RecX from Serratia is a bacterial regulator of the recombination protein RecA. The site considered here was a mostly helical surface of RecX, with aromatic and aliphatic side chains lying among lysines and arginines.

Target sequence: MISYCYQHNWLDDRRFANSFIASRSRKGYGAQRIRSELMQKGVDKEIVQDALAECEIDWCEQAREIALRKFGDPLPVEWKEKAKVLRYLLYRGFFQEEIQSIYRDFAQ

Starting minibinder: QSARERFARAMFAALEKYKELENSKDFNSEEFFEKLFDIIIAYAEEAGDEEKEELMYLYMDLLDAQNNGGRYEDIEFAILKFFDQQ

Computed backbone of the complex, before any changes:
Amino acid sequence: MISYCYQHNWLDDRRFANSFIASRSRKGYGAQRIRSELMQKGVDKEIVQDALAECEIDWCEQAREIALRKFGDPLPVEWKEKAKVLRYLLYRGFFQEEIQSIYRDFAQ
Amino acid sequence: QSARERFARAMFAALEKYKELENSKDFNSEEFFEKLFDIIIAYAEEAGDEEKEELMYLYMDLLDAQNNGGRYEDIEFAILKFFDQQ
């Protein structure tokens, strides 16, 4: 039988994770960095995974929006300037697939 | 010696250096990756359009390797993949 204390701590951790995700995403951080930060704060790995999976954030669109804010619209098309965009997004903690989605948009 | 041959020599020399030094007390992986990226960026100025696209994937693979602990195997794989894509 799982004790009430274990269930209550899980719910508190889930609420904390949801609030943290919302706050950090508004500051322009990607899911990879947010996951790392939550785990460093001691939130159980499965709680972090579920909270990120159930959030309503479109990480690809957020990566695009953050890139546009930093580098302007339209995004750079020259190789060297694209490299700066991609490096910045990795630093902000976006996954490679999310970053690559912006790169495909450059090709259009 | 073509620009591509100089690039290949620089990349494999860097890979060999990484293998020799990664466990030393004085090794600075951040400085190593910065130099590696400088080599790639410099070659991008000379590369043709098709190779520039492949070079961008190499650049991203190395950024990913850096973010995931700088494992020699990941760096080696990325470099070998680029040059095997004849």

All structures were computed, and every verdict on binding is a prediction from a modeled interface, not a measurement. The starting design, which faced RecX with its second and third helices, served as the first reference. Edited residues are always the binder's, and the partners they touch are the target's.

The first mutant combined Glu34Leu, Leu55Phe, Leu63Ser and Asn68His. Glu34 had formed a salt bridge with the target's Arg87, Leu55 had rested on Trp79, Leu63 on Arg87 and Leu90, and Asn68 had grazed Gln32. It came out behind in the prediction. Phe55 still met Trp79, but Leu34 and Ser63 hardly reached their partners. Serine was plausibly too small and polar to cover Leu90.

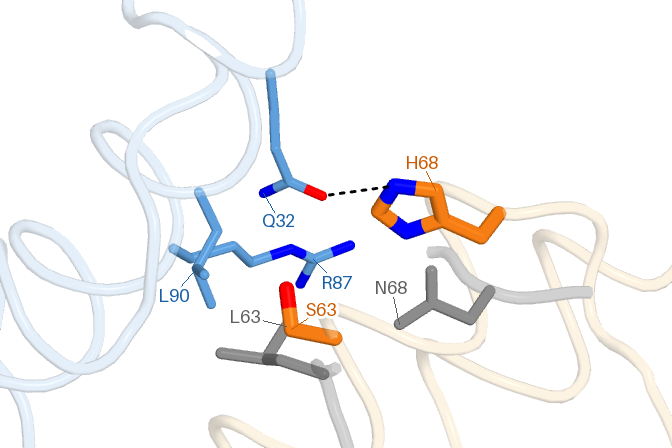
Leu63Ser and Asn68His beside target Gln32, Arg87 and Leu90, with old side chains gray, new ones orange and target residues blue. In every panel, a dashed line is a polar contact in that particular model; the description keeps to bonds found in a majority of the models.

Next came Phe37Tyr, Ile41Leu, Met56Lys and Asp64Glu. Phe37 had leaned on the target's Arg87, Ile41 on Trp79 and Lys80, and Met56 on Trp79, Ala83 and Leu86, while Asp64 was peripheral. Predicted binding was far weaker, and no reliable complex emerged. Lys56 may have been costly, bringing charge into a hydrophobic patch flanked by target lysines.

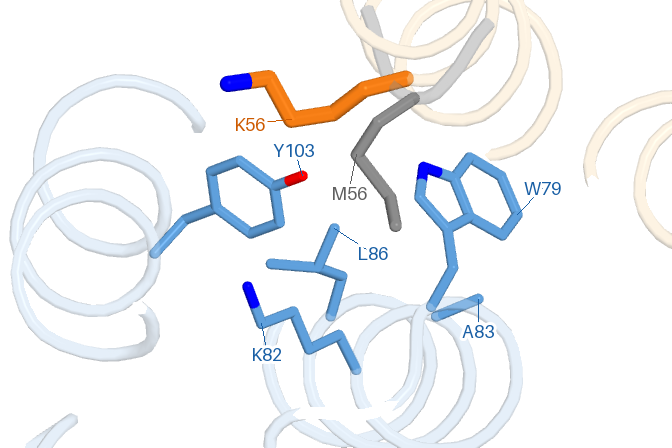
Met56Lys near target Trp79, Lys82, Ala83 and Leu86.

Tyr59Ile, Asp61Asn and Asn67Ser followed. Tyr59 had covered the target's Trp79 and Ala83 and hydrogen-bonded to the Ala83 backbone, Asp61 had bonded to Gln96, and Asn67 had brushed Leu90. The calculation strongly disfavored this mutant. Its placement was uncertain, leaving no contacts to explain why.

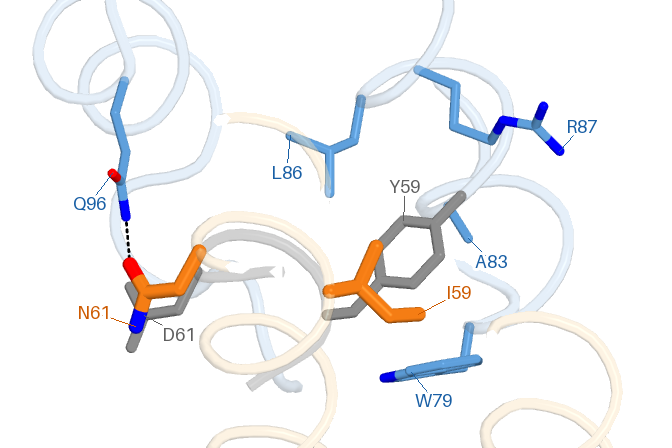
Tyr59Ile and Asp61Asn near target Trp79, Ala83 and Gln96.

Glu53Leu changed a residue without a steady partner, while Met60Gln changed one nestled among the target's Leu86, Gln96, Ile99 and Gln100. The pair fell far behind in the prediction, with no dependable binding mode. This particular arrangement may have relied on methionine's nonpolar packing, though the edits were not separated.

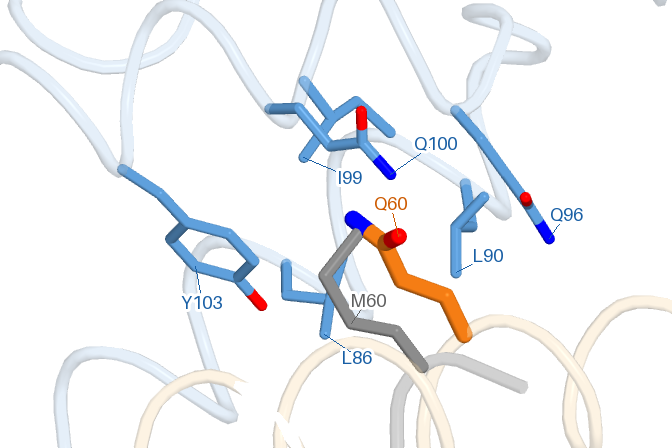
Met60Gln among target Leu86, Gln96, Ile99 and Gln100.

Glu45Arg was paired with Asp61Ser. Glu45 had no lasting contact, and Asp61 held its hydrogen bond to the target's Gln96. Predicted binding was stronger, so both edits entered the reference. The binder shifted, Arg45 formed a salt bridge with the target's Glu78, and the binder's Glu53 reached Gln100 and Arg104. These new charge pairs may have outweighed the faded Gln96 bond and some lost contacts at Trp79.

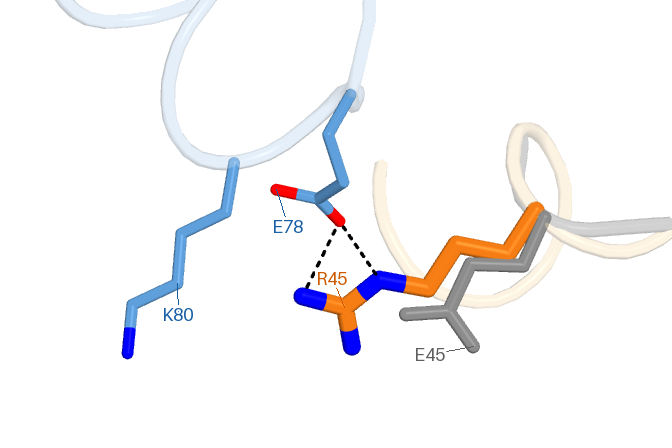
Glu45Arg near target Glu78 and Lys80, with the old binder laid onto the new pose.

Another mutant carried Glu30Gln, Phe37Ile and Leu63Ile. Glu30 had lacked a regular partner, Phe37 now only skimmed the target's Arg87, and Leu63 lay against Arg87 and Leu90. The calculation favored it, and it became the reference. Ile63 kept both partners, while Gln30 and Ile37 touched Arg87 lightly. The recent salt bridges disappeared, but the binder's Glu34 regained Arg87, and Ile40 and Ile41 returned to Trp79 and Lys80, suggesting a better seated second helix.

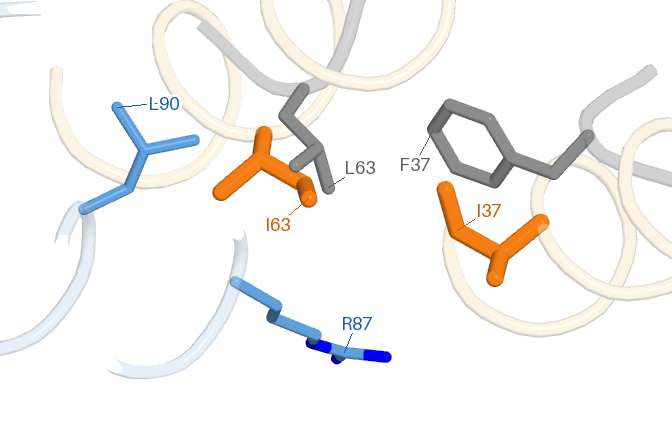
Leu63Ile and Phe37Ile beside target Arg87 and Leu90.

Glu34Ala, Tyr59Ile and Asp64Lys were then made together. Glu34 had paired with the target's Arg87, Tyr59 had spanned Trp79, Ala83 and Arg87, and Asp64 had barely reached Leu90 and Gln96. This mutant came out ahead in the prediction and was carried forward. In a shifted pose, Ile59 lay on Trp79 and Leu86, Lys64 on Gln96, and Ala34 on Arg87, with a backbone hydrogen bond. Smaller side chains probably let the helices settle differently, bringing the binder's Ile37 and Asp38 onto Arg87 and Gln30 onto Tyr91. Tyr59Ile had earlier been part of a disfavored mutant, so its surroundings seemed to matter.

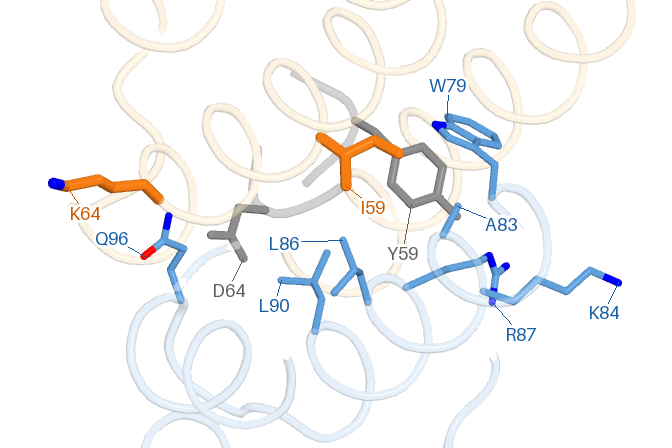
Tyr59Ile and Asp64Lys near target Trp79, Leu86 and Gln96.

Gln30Arg, Ile37Met and Ile59Lys altered residues resting on the target's Tyr91, on Arg87, and on Trp79 and Leu86, respectively. Predicted binding dropped sharply, and the complex could not be modeled with confidence. Lys59 would have put charge against hydrophobic groups, and Arg30 might have been repelled by the target's Arg33.

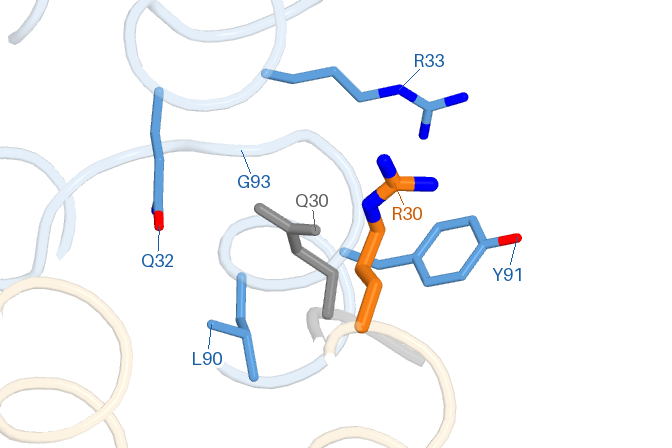
Gln30Arg near target Gln32, Arg33 and Tyr91, with the mutant laid onto the earlier design's pose.

The next set was Arg9Ala, Glu54His, Met60Glu and Asn67Ser. Arg9 and Glu54 had no steady partners. Met60 had touched the target's Leu86, Gln96 and Gln100, and Asn67 had met Phe95 and bonded to the Gln96 backbone. The mutant was favored by the calculation and became the reference. Ser67 kept those interactions and also fitted against Gln96, and the binder's Gln30 gained a hydrogen bond to Gln32. Glu60 only grazed Lys82 and Leu86, so methionine was dispensable in this pose. A snugger serine and a more negative binder facing a basic site may both have helped.

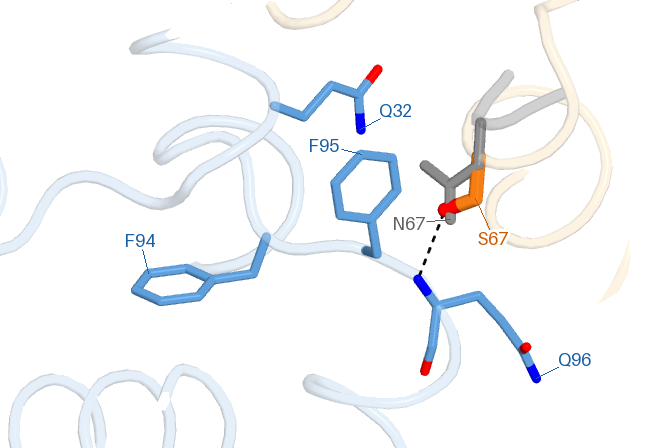
Asn67Ser beside target Gln32, Phe95 and Gln96.

Asp38Gln, Gln66Val and Ser67Asn replaced the residues holding a salt bridge to the target's Arg87, a hydrogen bond to Gln32 and the bond to the Gln96 backbone. The prediction put this mutant far behind, without a trustworthy pose. Glutamine lacks aspartate's charge, and valine's side chain cannot hydrogen-bond, so polar anchors were probably lost.

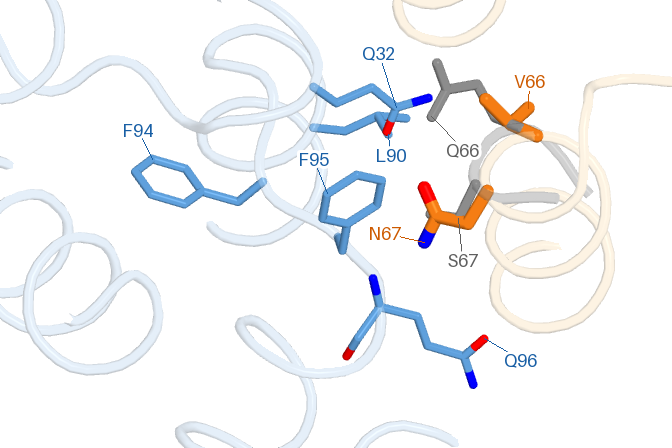
Ser67Asn and Gln66Val near target Gln32, Phe95 and Gln96.

Phe33Tyr, Ala34Phe and Ile41Val came next. Phe33 had sat on the target's Leu90, Ala34 on Arg87 and Tyr91, and Ile41 across Trp79, Lys80 and Ala83. Predicted binding was much weaker. Phe34 added contact with Leu90, but Tyr33 nearly left it, Val41 kept only Trp79, and neighboring binder residues came off Tyr91 and Arg87. The bulky ring at 34 may have propped the helix away.

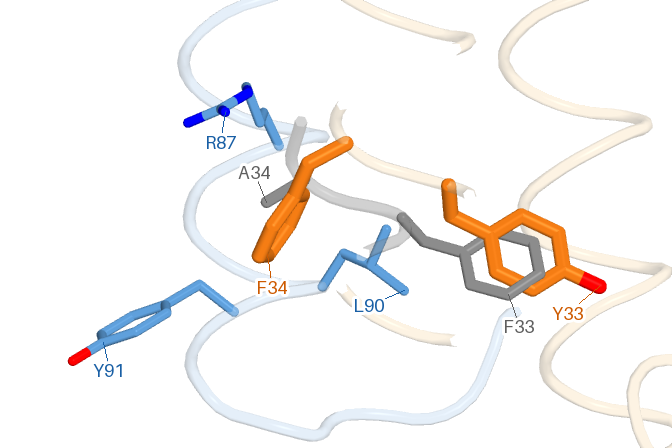
Ala34Phe and Phe33Tyr against target Arg87, Leu90 and Tyr91.

In the mutant with Leu55Thr, Glu60Arg and Gln66Tyr, the first two positions had been marginal, near the target's Trp79 and Lys82, whereas Gln66 had bonded to Gln32. It was heavily disfavored by the calculation and found no clear placement. Arginine near Lys82 and a large ring in place of Gln66 were both plausible causes.

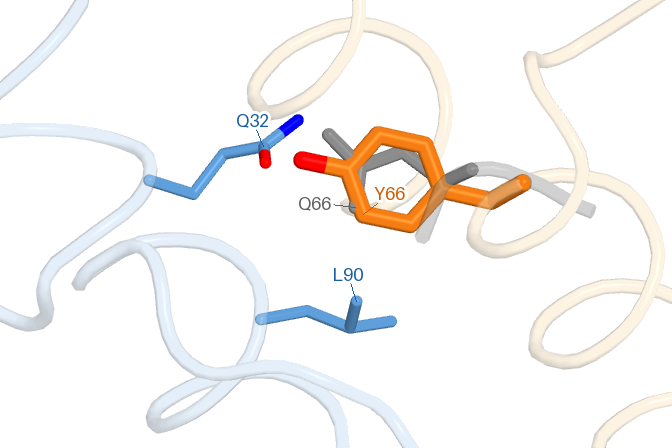
Gln66Tyr near target Gln32 and Leu90.

Ala44Leu enlarged a residue touching the target's Trp79, and Ile63Val shortened one touching Leu86, Leu90 and Gln96. Together they came out far behind in the prediction. Val63 kept its partners and Leu44 added Lys80, but the binder's Ile41 slid off Trp79, Lys52 lost its backbone hydrogen bond there, and Gln30 let go of Gln32. Leucine perhaps crowded the tryptophan and displaced the helix.

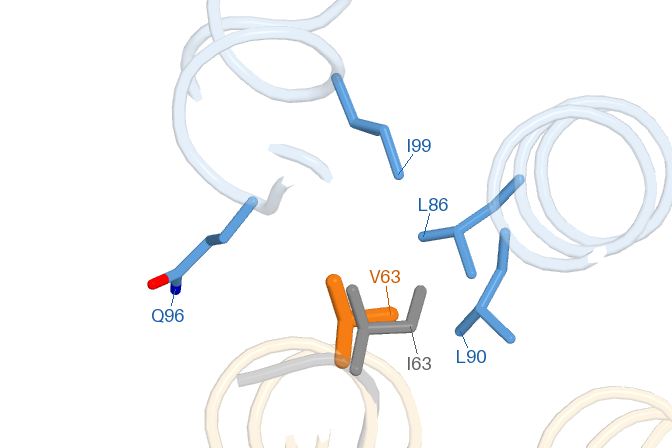
Ile63Val among target Leu86, Leu90, Gln96 and Ile99.

Phe33Tyr was also tried with Ile59Phe, changing the residues on the target's Leu90 and on Trp79 and Leu86. The modeled binding was far weaker, with no convincing complex. A ring had fitted at 59 in the earlier arrangement but may have lacked room in this one, and the hydroxyl at 33 may have suited Leu90 poorly.

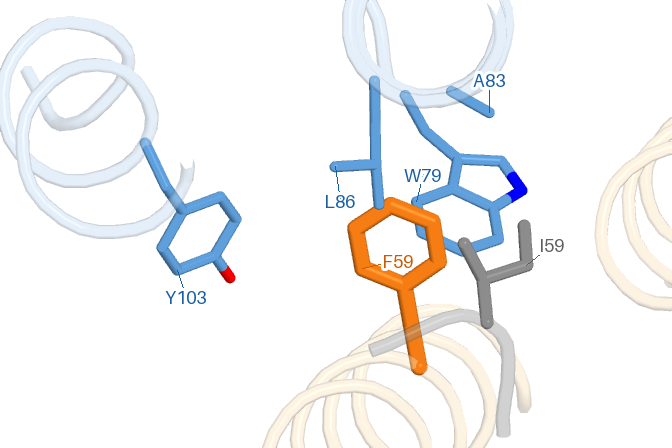
Ile59Phe near target Trp79, Ala83 and Leu86.

Ala34Lys, Ile41Gln and Lys52Arg followed. Ala34 had adjoined the target's Arg87 and Tyr91, Ile41 had covered Trp79, Lys80 and Ala83, and Lys52 had lain along Trp79 with a backbone hydrogen bond. The calculation went strongly against them and left the pose unresolved. Likely liabilities were a positive charge beside Arg87 and a polar amide replacing nonpolar packing.

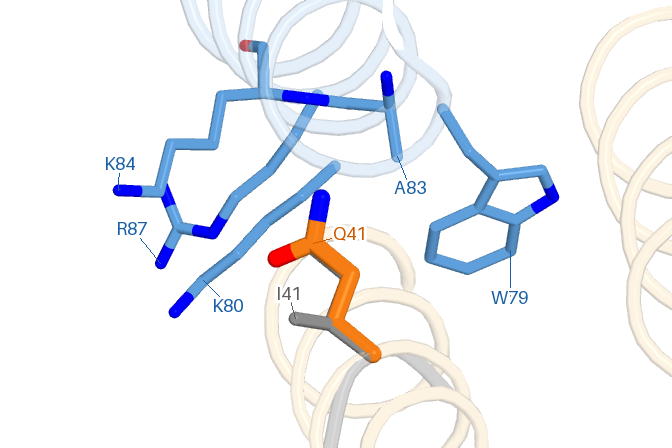
Ile41Gln near target Trp79, Lys80 and Ala83, with the mutant laid onto the earlier design's pose.

Glu31Lys, Ala44Glu and Gln66Phe changed the contacts with the target's Tyr91, Trp79 and Gln32, respectively. This mutant trailed by a wide margin in the prediction and had no well-defined position. Glutamate may have been too large and polar beside the tryptophan, and phenylalanine could not supply the hydrogen bond to Gln32.

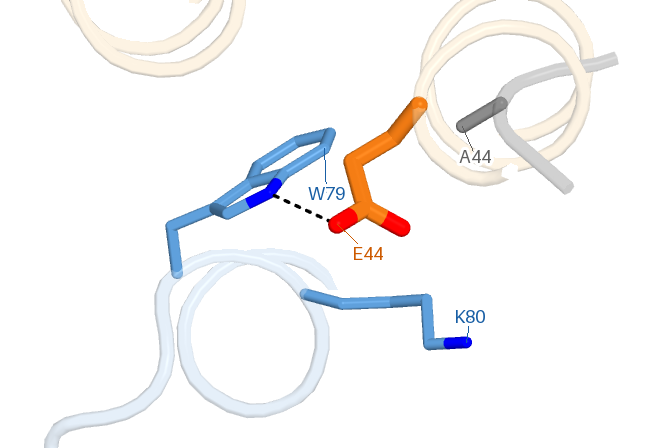
Ala44Glu beside target Trp79 and Lys80.

Ile40His and Lys52Gln both lay at the target's Trp79, which Ile40 had brushed and Lys52 had both covered and hydrogen-bonded. Predicted binding was far weaker. His40 remained marginal, and Gln52 kept the backbone bond but lost the packing. The binder's Leu55 moved onto Trp79, while Ile59 left Leu86. Lysine's long, positively tipped chain probably suited the aromatic ring better.

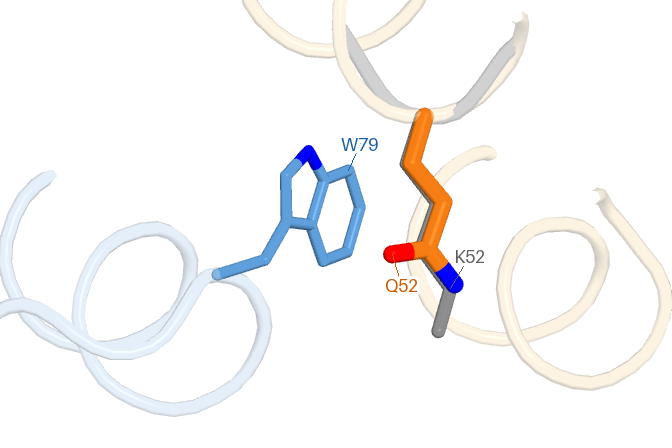
Lys52Gln beside target Trp79.

The best design was therefore the reference established by Arg9Ala, Glu54His, Met60Glu and Asn67Ser. It also retained Glu30Gln, Glu34Ala, Phe37Ile, Glu45Arg, Tyr59Ile, Asp61Ser, Leu63Ile and Asp64Lys. Its predicted binding was far stronger than the starting design's, and its interface was modeled with confidence.

Final minibinder: QSARERFAAAMFAALEKYKELENSKDFNSQEFFAKLIDIIIAYAREAGDEEKEHLMYLIESLIKAQSNGGRYEDIEFAILKFFDQQ

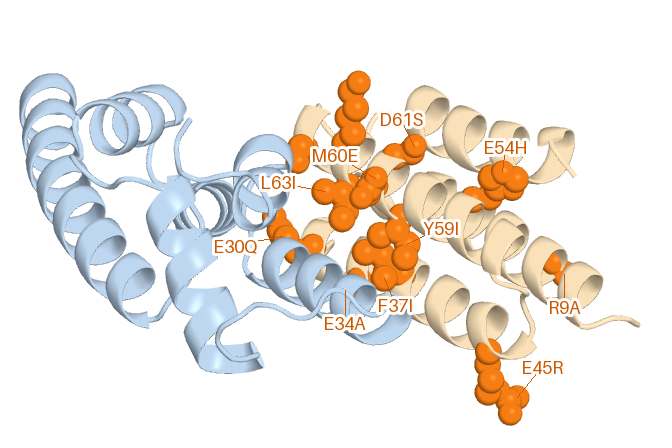
The final complex, with RecX pale blue, the binder pale orange and side chains that differ from the start as orange spheres.

Because edits came in groups, the preferences at single positions remained inferences. The predictions favored surrounding the target's Trp79 with the binder's Ile41, Met56 and Ile59, a small Ala44 and a long Lys52. The target's Leu86 and Leu90 were best covered by nonpolar Ile59, Ile63 and Phe33. Its Arg87 suited a compact Ala34, an aliphatic Ile37 and an acidic Asp38, with the binder's Gln30 and Glu31 resting on neighboring Tyr91. At the rim, the calculation favored glutamines at 30 and 66 to bond with the target's Gln32, and Ser67 to bond with the Gln96 backbone. It generally disfavored mutants with bulk at 34 or 44, polar or charged groups at 41, 56 or 59, hydrophobic replacements for Gln66, or new positive charges facing the target's lysines and arginines.